Researcher: The binder covers a largely hydrophobic, helical surface of a phasin from Hyphomicrobiales.
Target sequence: MTDEKRGYEIPTEMRDFAEKSVEQARKAMDGFIGAAQRAMDTFDGSANPVQTSAVDLSRRSLALAEQNLGAAFEHAQRLVRAKDPAEAMRLQAEFVQSQFQAMQSQMREFGGLMQNAAGQAAKTAQSAAESVTPRGGKKS
Starting three-helix minibinder: SDETKSFADFFRKYNSFQFSLFIEFDKIEEEAEKNGLSPEEVEKKQLEEVRKLAKEYLLKGLEKHPDNPIIKILFKILFLPLL

Folding the sequences together gives this model.
């Protein structure tokens, strides 16, 4: 059996619900990301070098998450609109390939940020050990 | 609120996924230098780890939030395509 029997792959009602659900999830996520960014902005102005490095790492991690979520939402919307299973499979394969390549690049960048943060923590700990005990070292 | 806690859990799990992925990618690159793996072999191993971790974090997220359709959509959107 080589041909489709219905001429239409996804029921319209199901597609509309899926599109609405994806849109609602995106709006809710954007709101949360904005709130997290504002919280980090408030924290940013008062910190020693270790705390500044941790906030920078957190800010970049959030930006990477926002970028990856944006790509995932766009992909989800394209999948919802796919006319047949063959188109959906092509979209899926293309997305996996592009996201894998993005992940490789993001992991190299993220690793560099983590090395910088660890280096700053080591410098701060050594300087504090030579003069004064670090204030934040034993919090749970 | 419950919604804020659910989004915070989503981001916490996503960050854990990224950190775990970084650790595993670093291990694979060290193995490649030591054992002379080709770039194609490294890529295959890295993709296998992406799939393994994506499955792990998808399942954790869906189990943690059984009654929250928006959060479940977020986990599915991010992790299901990677499997």
């Amino acid at each position: 059996m080589t041909d489709e029997k219905r001429g239409y792959e996804i029921p319209t009602e199901m597609r509309d619900f899926a599109e609405k659900s994806v849109e609602q999830a995106r709006k809710a996520m954007d709101g949360f990301i904005g709130a997290a960014q504002r919280a980090m902005d408030t924290f940013d102005g008062s910190a020693n070098p270790v705390q500044t490095s941790a906030v920078d790492l957190s800010r970049r991690s959030l930006a990477l998450a926002e970028q990856n979520l944006g790509a995932a939402f766009e992909h989800a919307q394209r999948l919802v609109r796919a006319k047949d299973p063959a188109e959906a499979m092509r979209l899926q394969a293309e997305f996996v390939q592009s996201q894998f390549q993005a992940m490789q690049s993001q992991m190299r960048e993220f690793g560099g940020l983590m090395q910088n943060a660890a280096g700053q923590a080591a410098k701060t700990a050594q300087s504090a050990a030579e003069s004064v005990t670090p204030r934040g070292g034993k919090k749970s | 609120s419950d919604e804020t806690k659910s989004f915070a859990d989503f981001f916490r799990k996503y960050n854990s996924f990224q950190f775990s992925l970084f650790i595993e990618f670093d291990k694979i690159e060290e193995e490649a230098e030591k054992n002379g793996l080709s770039p194609e072999e490294v890529e295959k191993k890295q993709l296998e780890e992406v799939r393994k971790l994506a499955k792990e974090y998808l399942l954790k997220g869906l189990e943690k939030h059984p009654d929250n359709p928006i959060i479940k959509i977020l986990f599915k959107i991010l992790f299901l395509p990677l499997l």

Modeller: Every structure and outcome here is computed, not measured. Each round mutates the template, meaning the best design so far, and is compared with it.

Researcher: Binder S6, in the first helix, has no steady target contact. What would you expect from S6->A?

Modeller: Weaker binding, likely, so the template stays. A6 makes no steady contact either, and binder I77 loses target A76. The local contacts don't explain the decline.

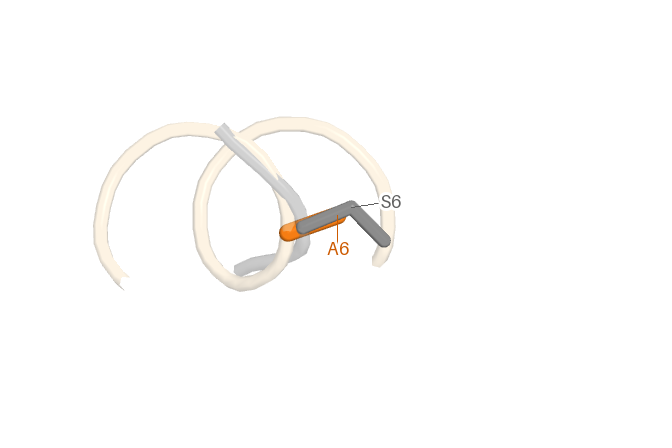
S6->A, with no target residue near enough to draw; close-ups show old side chains gray, new ones orange and target residues blue. Here and below, any dashes link polar atoms that lie close in one sampled model; only those that persist from model to model count as bonds in the text.

Researcher: In the first helix, F11 touches target F32, I33, L62, A65 and L69, and L21 touches target M107. Should F11->R + L21->Q go into affinity maturation?

Modeller: No; predicted binding falls sharply, and the binder cannot be placed reliably. Putting charged and polar groups against hydrophobic residues is probably costly, though either mutation could be responsible.

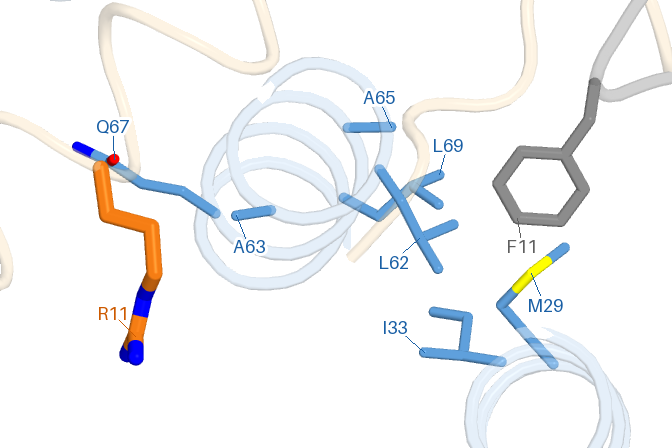
F11->R, overlaid on the template's pose, near target M29, I33, L62, A65 and L69.

Researcher: F7 lies against target A28 and F32, and third-helix L74 against target A25, M29 and F73. Does F7->K + L74->Q impair binding?

Modeller: Yes, severely in the prediction, which finds no dependable arrangement. Both bring polar groups to a greasy surface that probably cannot repay their loss of water.

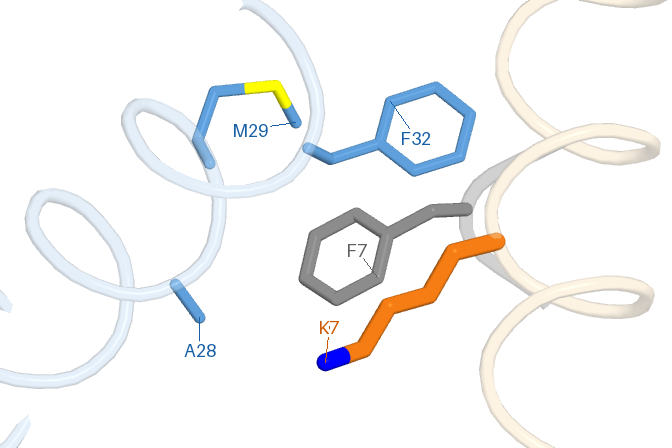
F7->K, overlaid on the template's pose, near target A28, M29 and F32.

Researcher: First-helix F22 meets target M107 and G111; second-helix V50 meets target F100 and M103. Is the interaction likely to be reinforced by F22->Y + V50->I?

Modeller: No, it is predicted to be undermined. Y22 keeps only M107, while I50 keeps its partners. The added hydroxyl or the extra bulk may fit poorly.

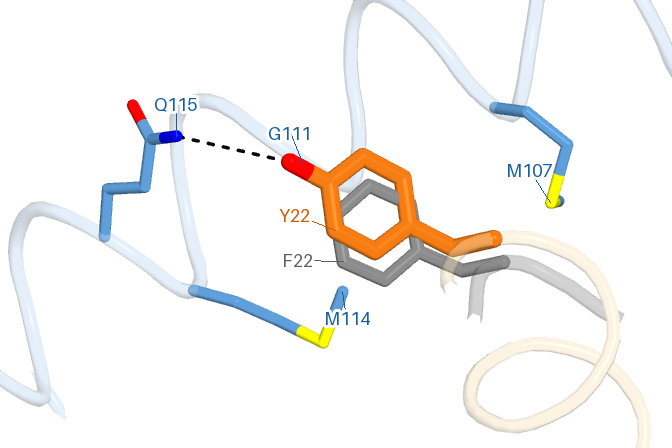
F22->Y beside target M107, G111, M114 and Q115.

Researcher: Third-helix P81 touches target H75 and F95, with a backbone hydrogen bond to target Q92. F7 still rests on A28 and F32. Does F7->R + P81->A strengthen or weaken the complex?

Modeller: The model says it weakens it. R7 keeps its partners, A81 loses only H75, and binder F19 gains target F110. Losing either ring, or adding charge, might be the cost.

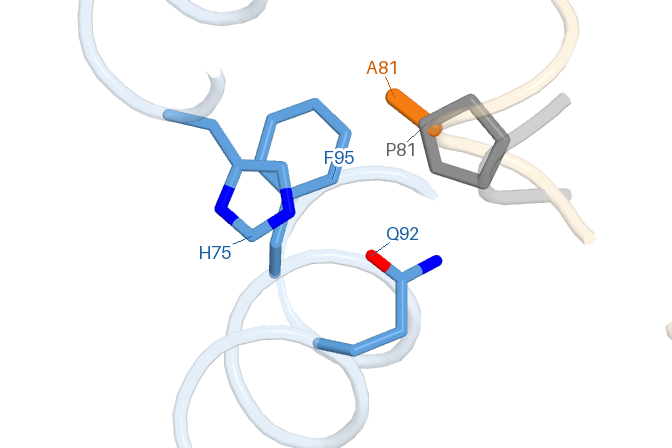
P81->A beside target H75, Q92 and F95.

Researcher: First-helix F10 covers target M29 and L69. What would you expect from F10->M?

Modeller: Weaker binding, probably. M10 only grazes L69. Binder I73 and I77 lose target S21 and V22, and binder F19 trades target M114 for F110. The flexible chain may support the surrounding packing less well.

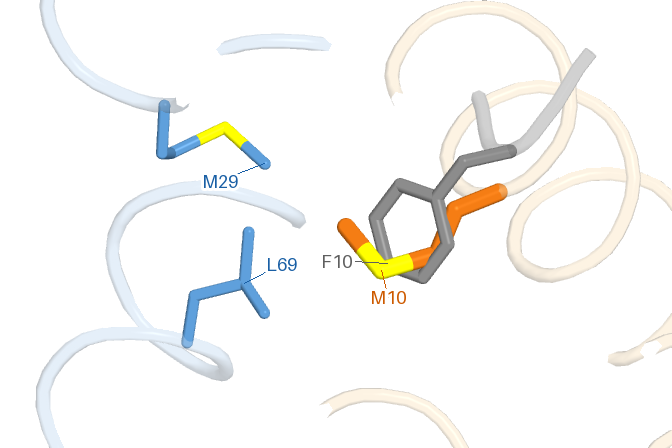
F10->M beside target M29 and L69.

Researcher: Back to F11, amid target F32, I33, L62, A65 and L69. Should F11->L go in?

Modeller: Yes; it is predicted to boost binding and becomes the template. L11 sits against target M29 and F32. Binder F19, F22 and F25 gain target F110, Q106 and M103 respectively, while contacts with target M114 and G111 go, as does binder L21's with M107. A smaller hydrophobe may let the helix settle differently.

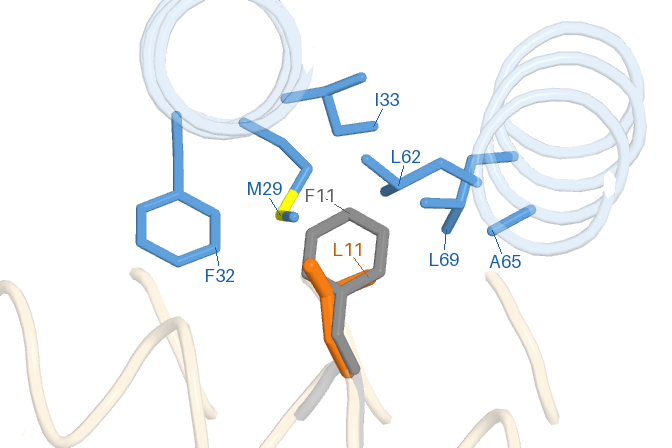
F11->L among target M29, F32, I33, L62, A65 and L69.

Researcher: First-helix K5 has no steady partner, and third-helix L78 touches target L69. Does K5->R + L78->A impair binding?

Modeller: No, predicted binding improves, and both carry forward. R5 stays free, and A78 just brushes target L69 and A72. Binder Q18 replaces Y14 in hydrogen bonding to target N68, Y14 reaches target L69, and binder F22 reaches target L64. Alanine may make room, but its effect isn't isolated.

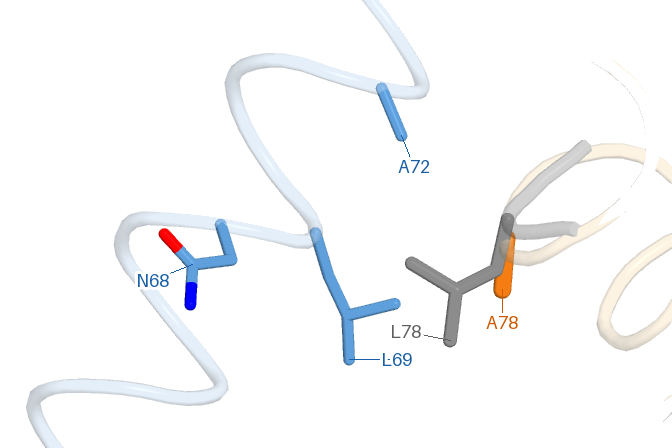
L78->A beside target N68, L69 and A72.

Researcher: First-helix F19 touches target F110 and M114; P81 still meets target H75, F95 and Q92. Is the interaction likely to be reinforced by F19->Y + P81->I?

Modeller: No, it is likely much undermined. Y19 keeps only M114. I81 touches target A72 and F95 but loses H75 and the Q92 bond. The Q18 bond to target N68 also goes, as do binder F10's contact with M29 and F22's with L64. Either mutation might disturb the fit.

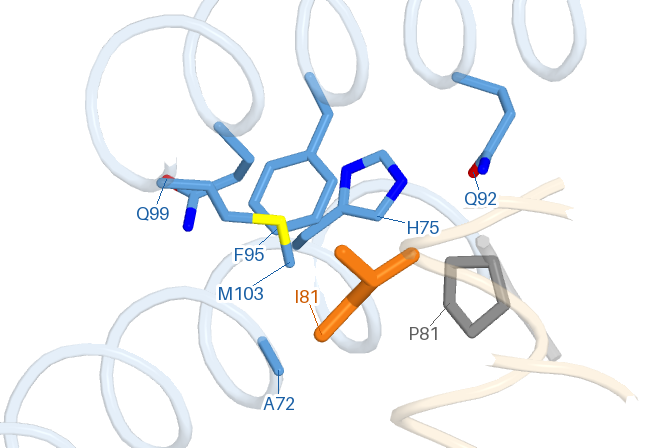
P81->I among target A72, H75, Q92, F95, Q99 and M103.

Researcher: F10 covers target M29 and L69, and L74 meets target A25, M29 and F73. Does F10->N + L74->M strengthen or weaken the complex?

Modeller: It greatly weakens the predicted complex, leaving its arrangement uncertain. Polar asparagine may suit this hydrophobic patch badly, and methionine may fit less snugly than leucine.

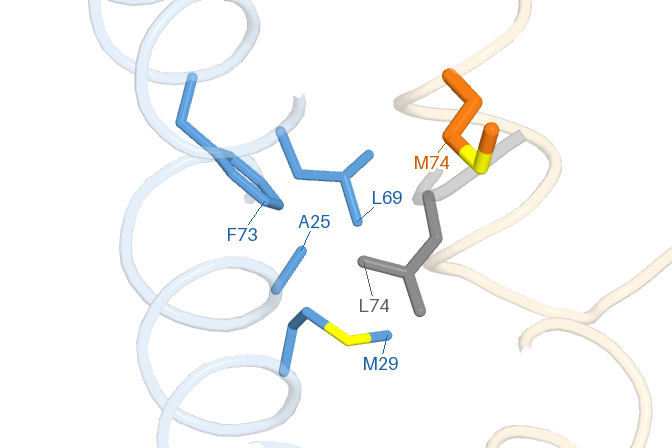
L74->M, overlaid on the template's pose, near target A25, M29, L69 and F73.

Researcher: First-helix D26 only skims target M107. What would you expect from D26->E?

Modeller: Expect roughly unchanged binding, so the template stays. E26 skims M107 too; a slightly longer acid probably matters little at the rim.

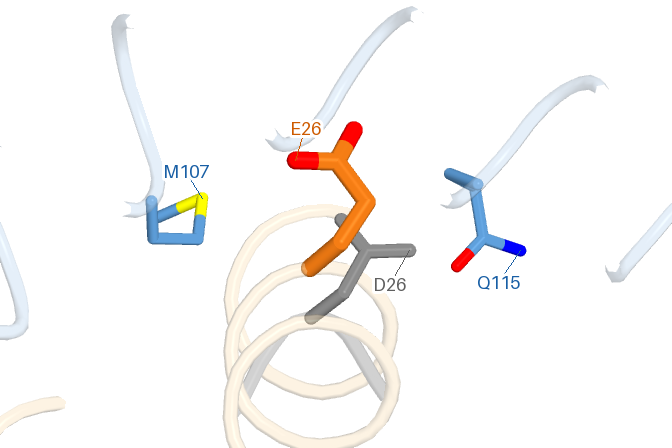
D26->E near target M107 and Q115.

Researcher: In the first helix, F7 now touches target A28, M29 and F32, F10 touches M29 and L69, and N15 hydrogen bonds to target S61. Should F7->L + F10->A + N15->I go in?

Modeller: Yes; together they boost predicted binding and form the new template. L7 keeps its partners, A10 hardly reaches M29, and I15 swaps the hydrogen bond for contact with target L62 and A65. Binder T4 and A8 gain target F32. Less bulk may let the helix approach closer while isoleucine adds hydrophobic packing. Since F10->M fared worse, shrinking that position may work only in this combination.

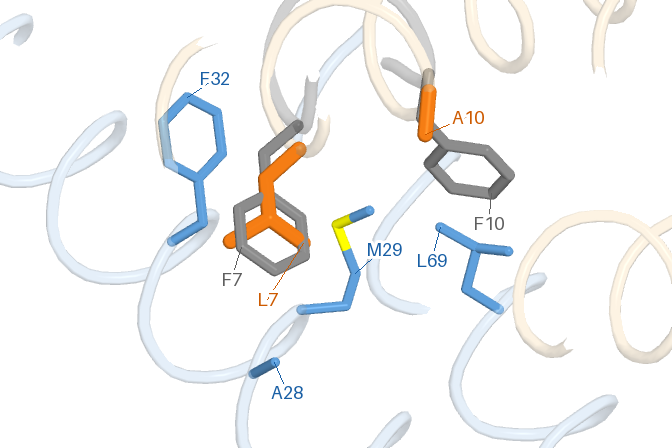
F7->L + F10->A beside target A28, M29, F32 and L69.

Researcher: L7 spans target A28, M29 and F32, and its neighbor A8 touches F32. Does L7->A + A8->H impair binding?

Modeller: Yes, predicted binding is badly impaired. Both new residues touch only F32, and binder I15 loses target L62. Alanine may be too short, or histidine too bulky.

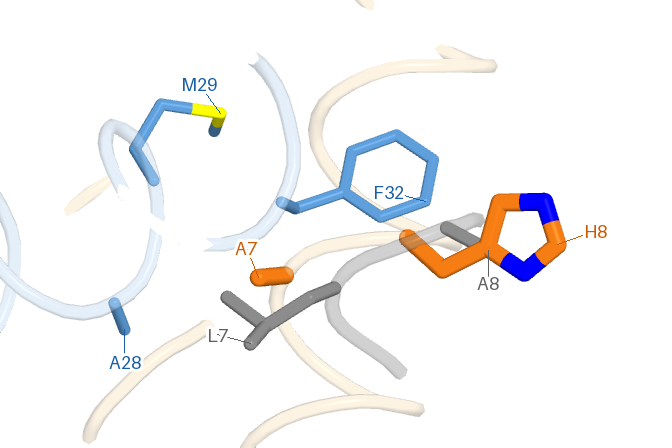
L7->A + A8->H beside target A28, M29 and F32.

Researcher: Third-helix L82 now just grazes target F95 and M103. Is the interaction likely to be reinforced by L82->F?

Modeller: No, it is likely left as is, and L82 stays. F82 reaches target V96, Q99 and M103, so added contact need not bring a predicted gain.

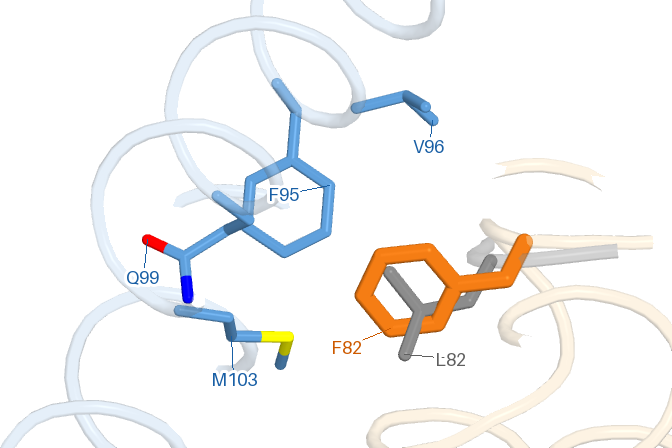
L82->F among target F95, V96, Q99 and M103.

Researcher: In the first helix, Q18 hydrogen bonds to target N68 and the backbone of S61 and A65, and touches L64 and A65. F25 covers target F100, M103, Q104 and M107. Does Q18->N + F25->L strengthen or weaken the complex?

Modeller: It weakens it, by prediction. N18 keeps only the N68 bond, and L25 merely brushes M107. Binder I15 loses target L62, though I73 gains target A25. Both replacements probably lack reach.

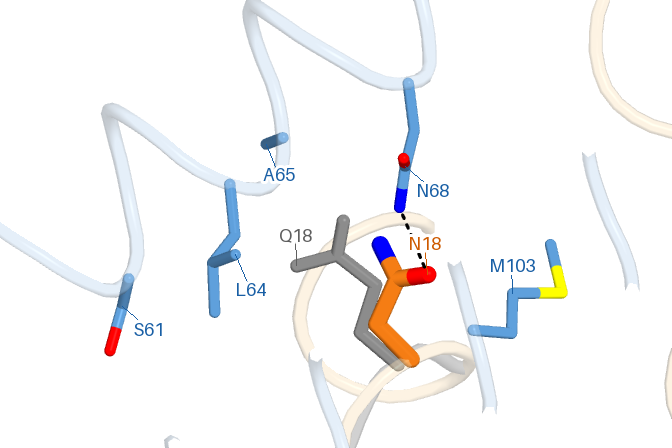
Q18->N beside target S61, L64, A65, N68 and M103.

Researcher: Also in the first helix, F17 skims target M103, while F22 nestles among target L64, Q106, M107 and F110. What would you expect from F17->L + F22->T?

Modeller: Expect much weaker binding, with no trustworthy placement. Small, polar threonine probably cannot fill that site, though F17 might also support the binder's fold.

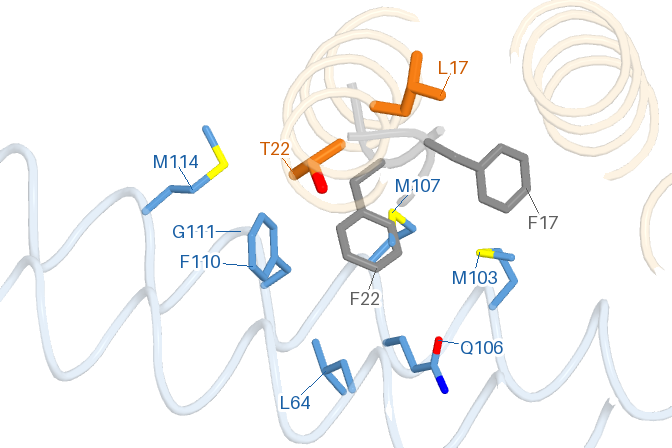
F17->L + F22->T, overlaid on the template's pose, near target L64, M103, Q106, M107 and F110.

Researcher: First-helix Y14 touches target A65, N68 and L69. In the third helix, L74 meets target A25, M29 and F73, and I77 meets V22, A72, F73 and A76. Should Y14->R + L74->I + I77->F go in?

Modeller: No; they undermine predicted binding. R14 loses A65, I74 keeps its partners, and F77 loses A72. Binder L11 loses target M29, and Q18 loses L64 and its A65 backbone bond, despite gains by binder I73 and L82. The new shapes or charge may unsettle the first helix.

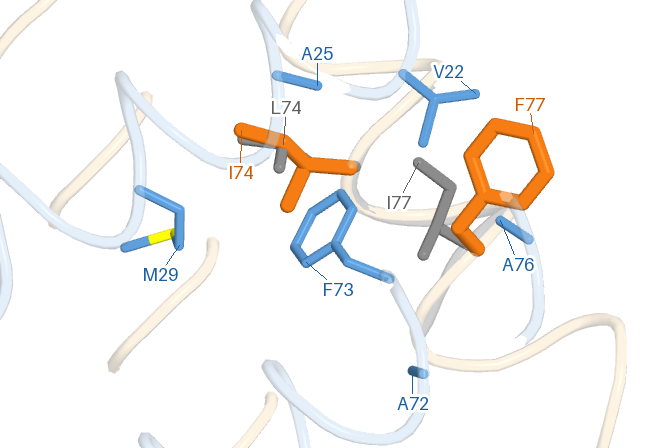
L74->I + I77->F among target V22, A25, M29, A72, F73 and A76.

Researcher: Second-helix Q46 rests on target F100 and hydrogen bonds to target Q104. Does Q46->F impair binding?

Modeller: Yes, heavily in the model. F46 touches target Q99, F100 and M103, but the hydrogen bond is gone and the binder shifts. Despite some new contacts, binder L11 and I15 lose target L62, and Y14 loses A65. Glutamine's bond probably helps hold the orientation.

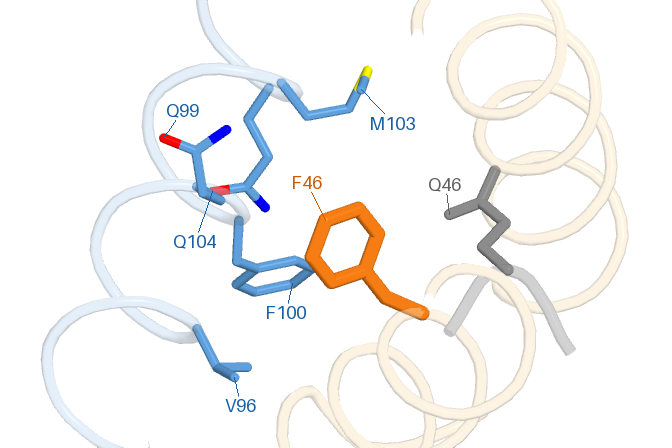
Q46->F among target V96, Q99, F100, M103 and Q104.

Researcher: Which design is best overall?

Modeller: The one carrying K5->R + F7->L + F10->A + F11->L + N15->I + L78->A. It is predicted to bind far better than the start, with a confidently modelled interface.
Final sequence: SDETRSLADALRKYISFQFSLFIEFDKIEEEAEKNGLSPEEVEKKQLEEVRKLAKEYLLKGLEKHPDNPIIKILFKIAFLPLL

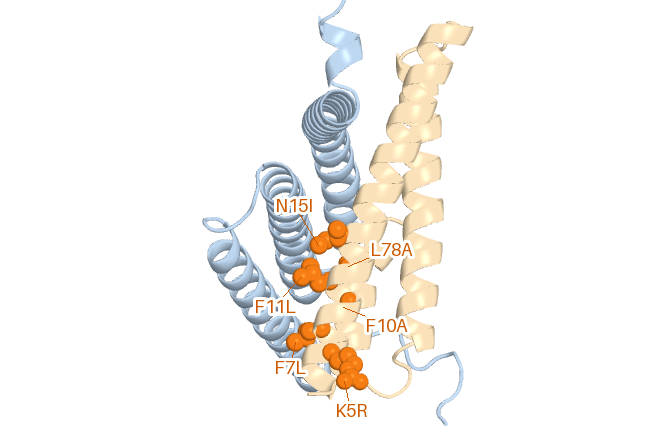
The final complex, target pale blue and binder pale orange, with side chains that differ from the start as orange spheres.

Researcher: What does this target want from a binder?

Modeller: The predictions favor medium aliphatic side chains at binder L7, L11 and I15, against target M29, F32, I33 and L62, accompanied by alanines at 8, 10 and 78. They favor keeping aromatic Y14 by target L69, F19 and F22 by F110, and F25 by F100 and M107. Binder L74 and I77 cover the hydrophobic patch around target F73, and P81 fits against H75 and F95. Polar groups belong where they have partners: binder Q18 with target N68 and nearby backbone, Q46 with Q104, and E29 in a salt bridge with R108.

Many of these preferences rest on combined mutations. With that caution, the predictions favor avoiding charged or polar replacements on the hydrophobic patches, shortening of L7, Q18, F22 or F25, replacement of P81, and trading Q46's hydrogen bond for bulk.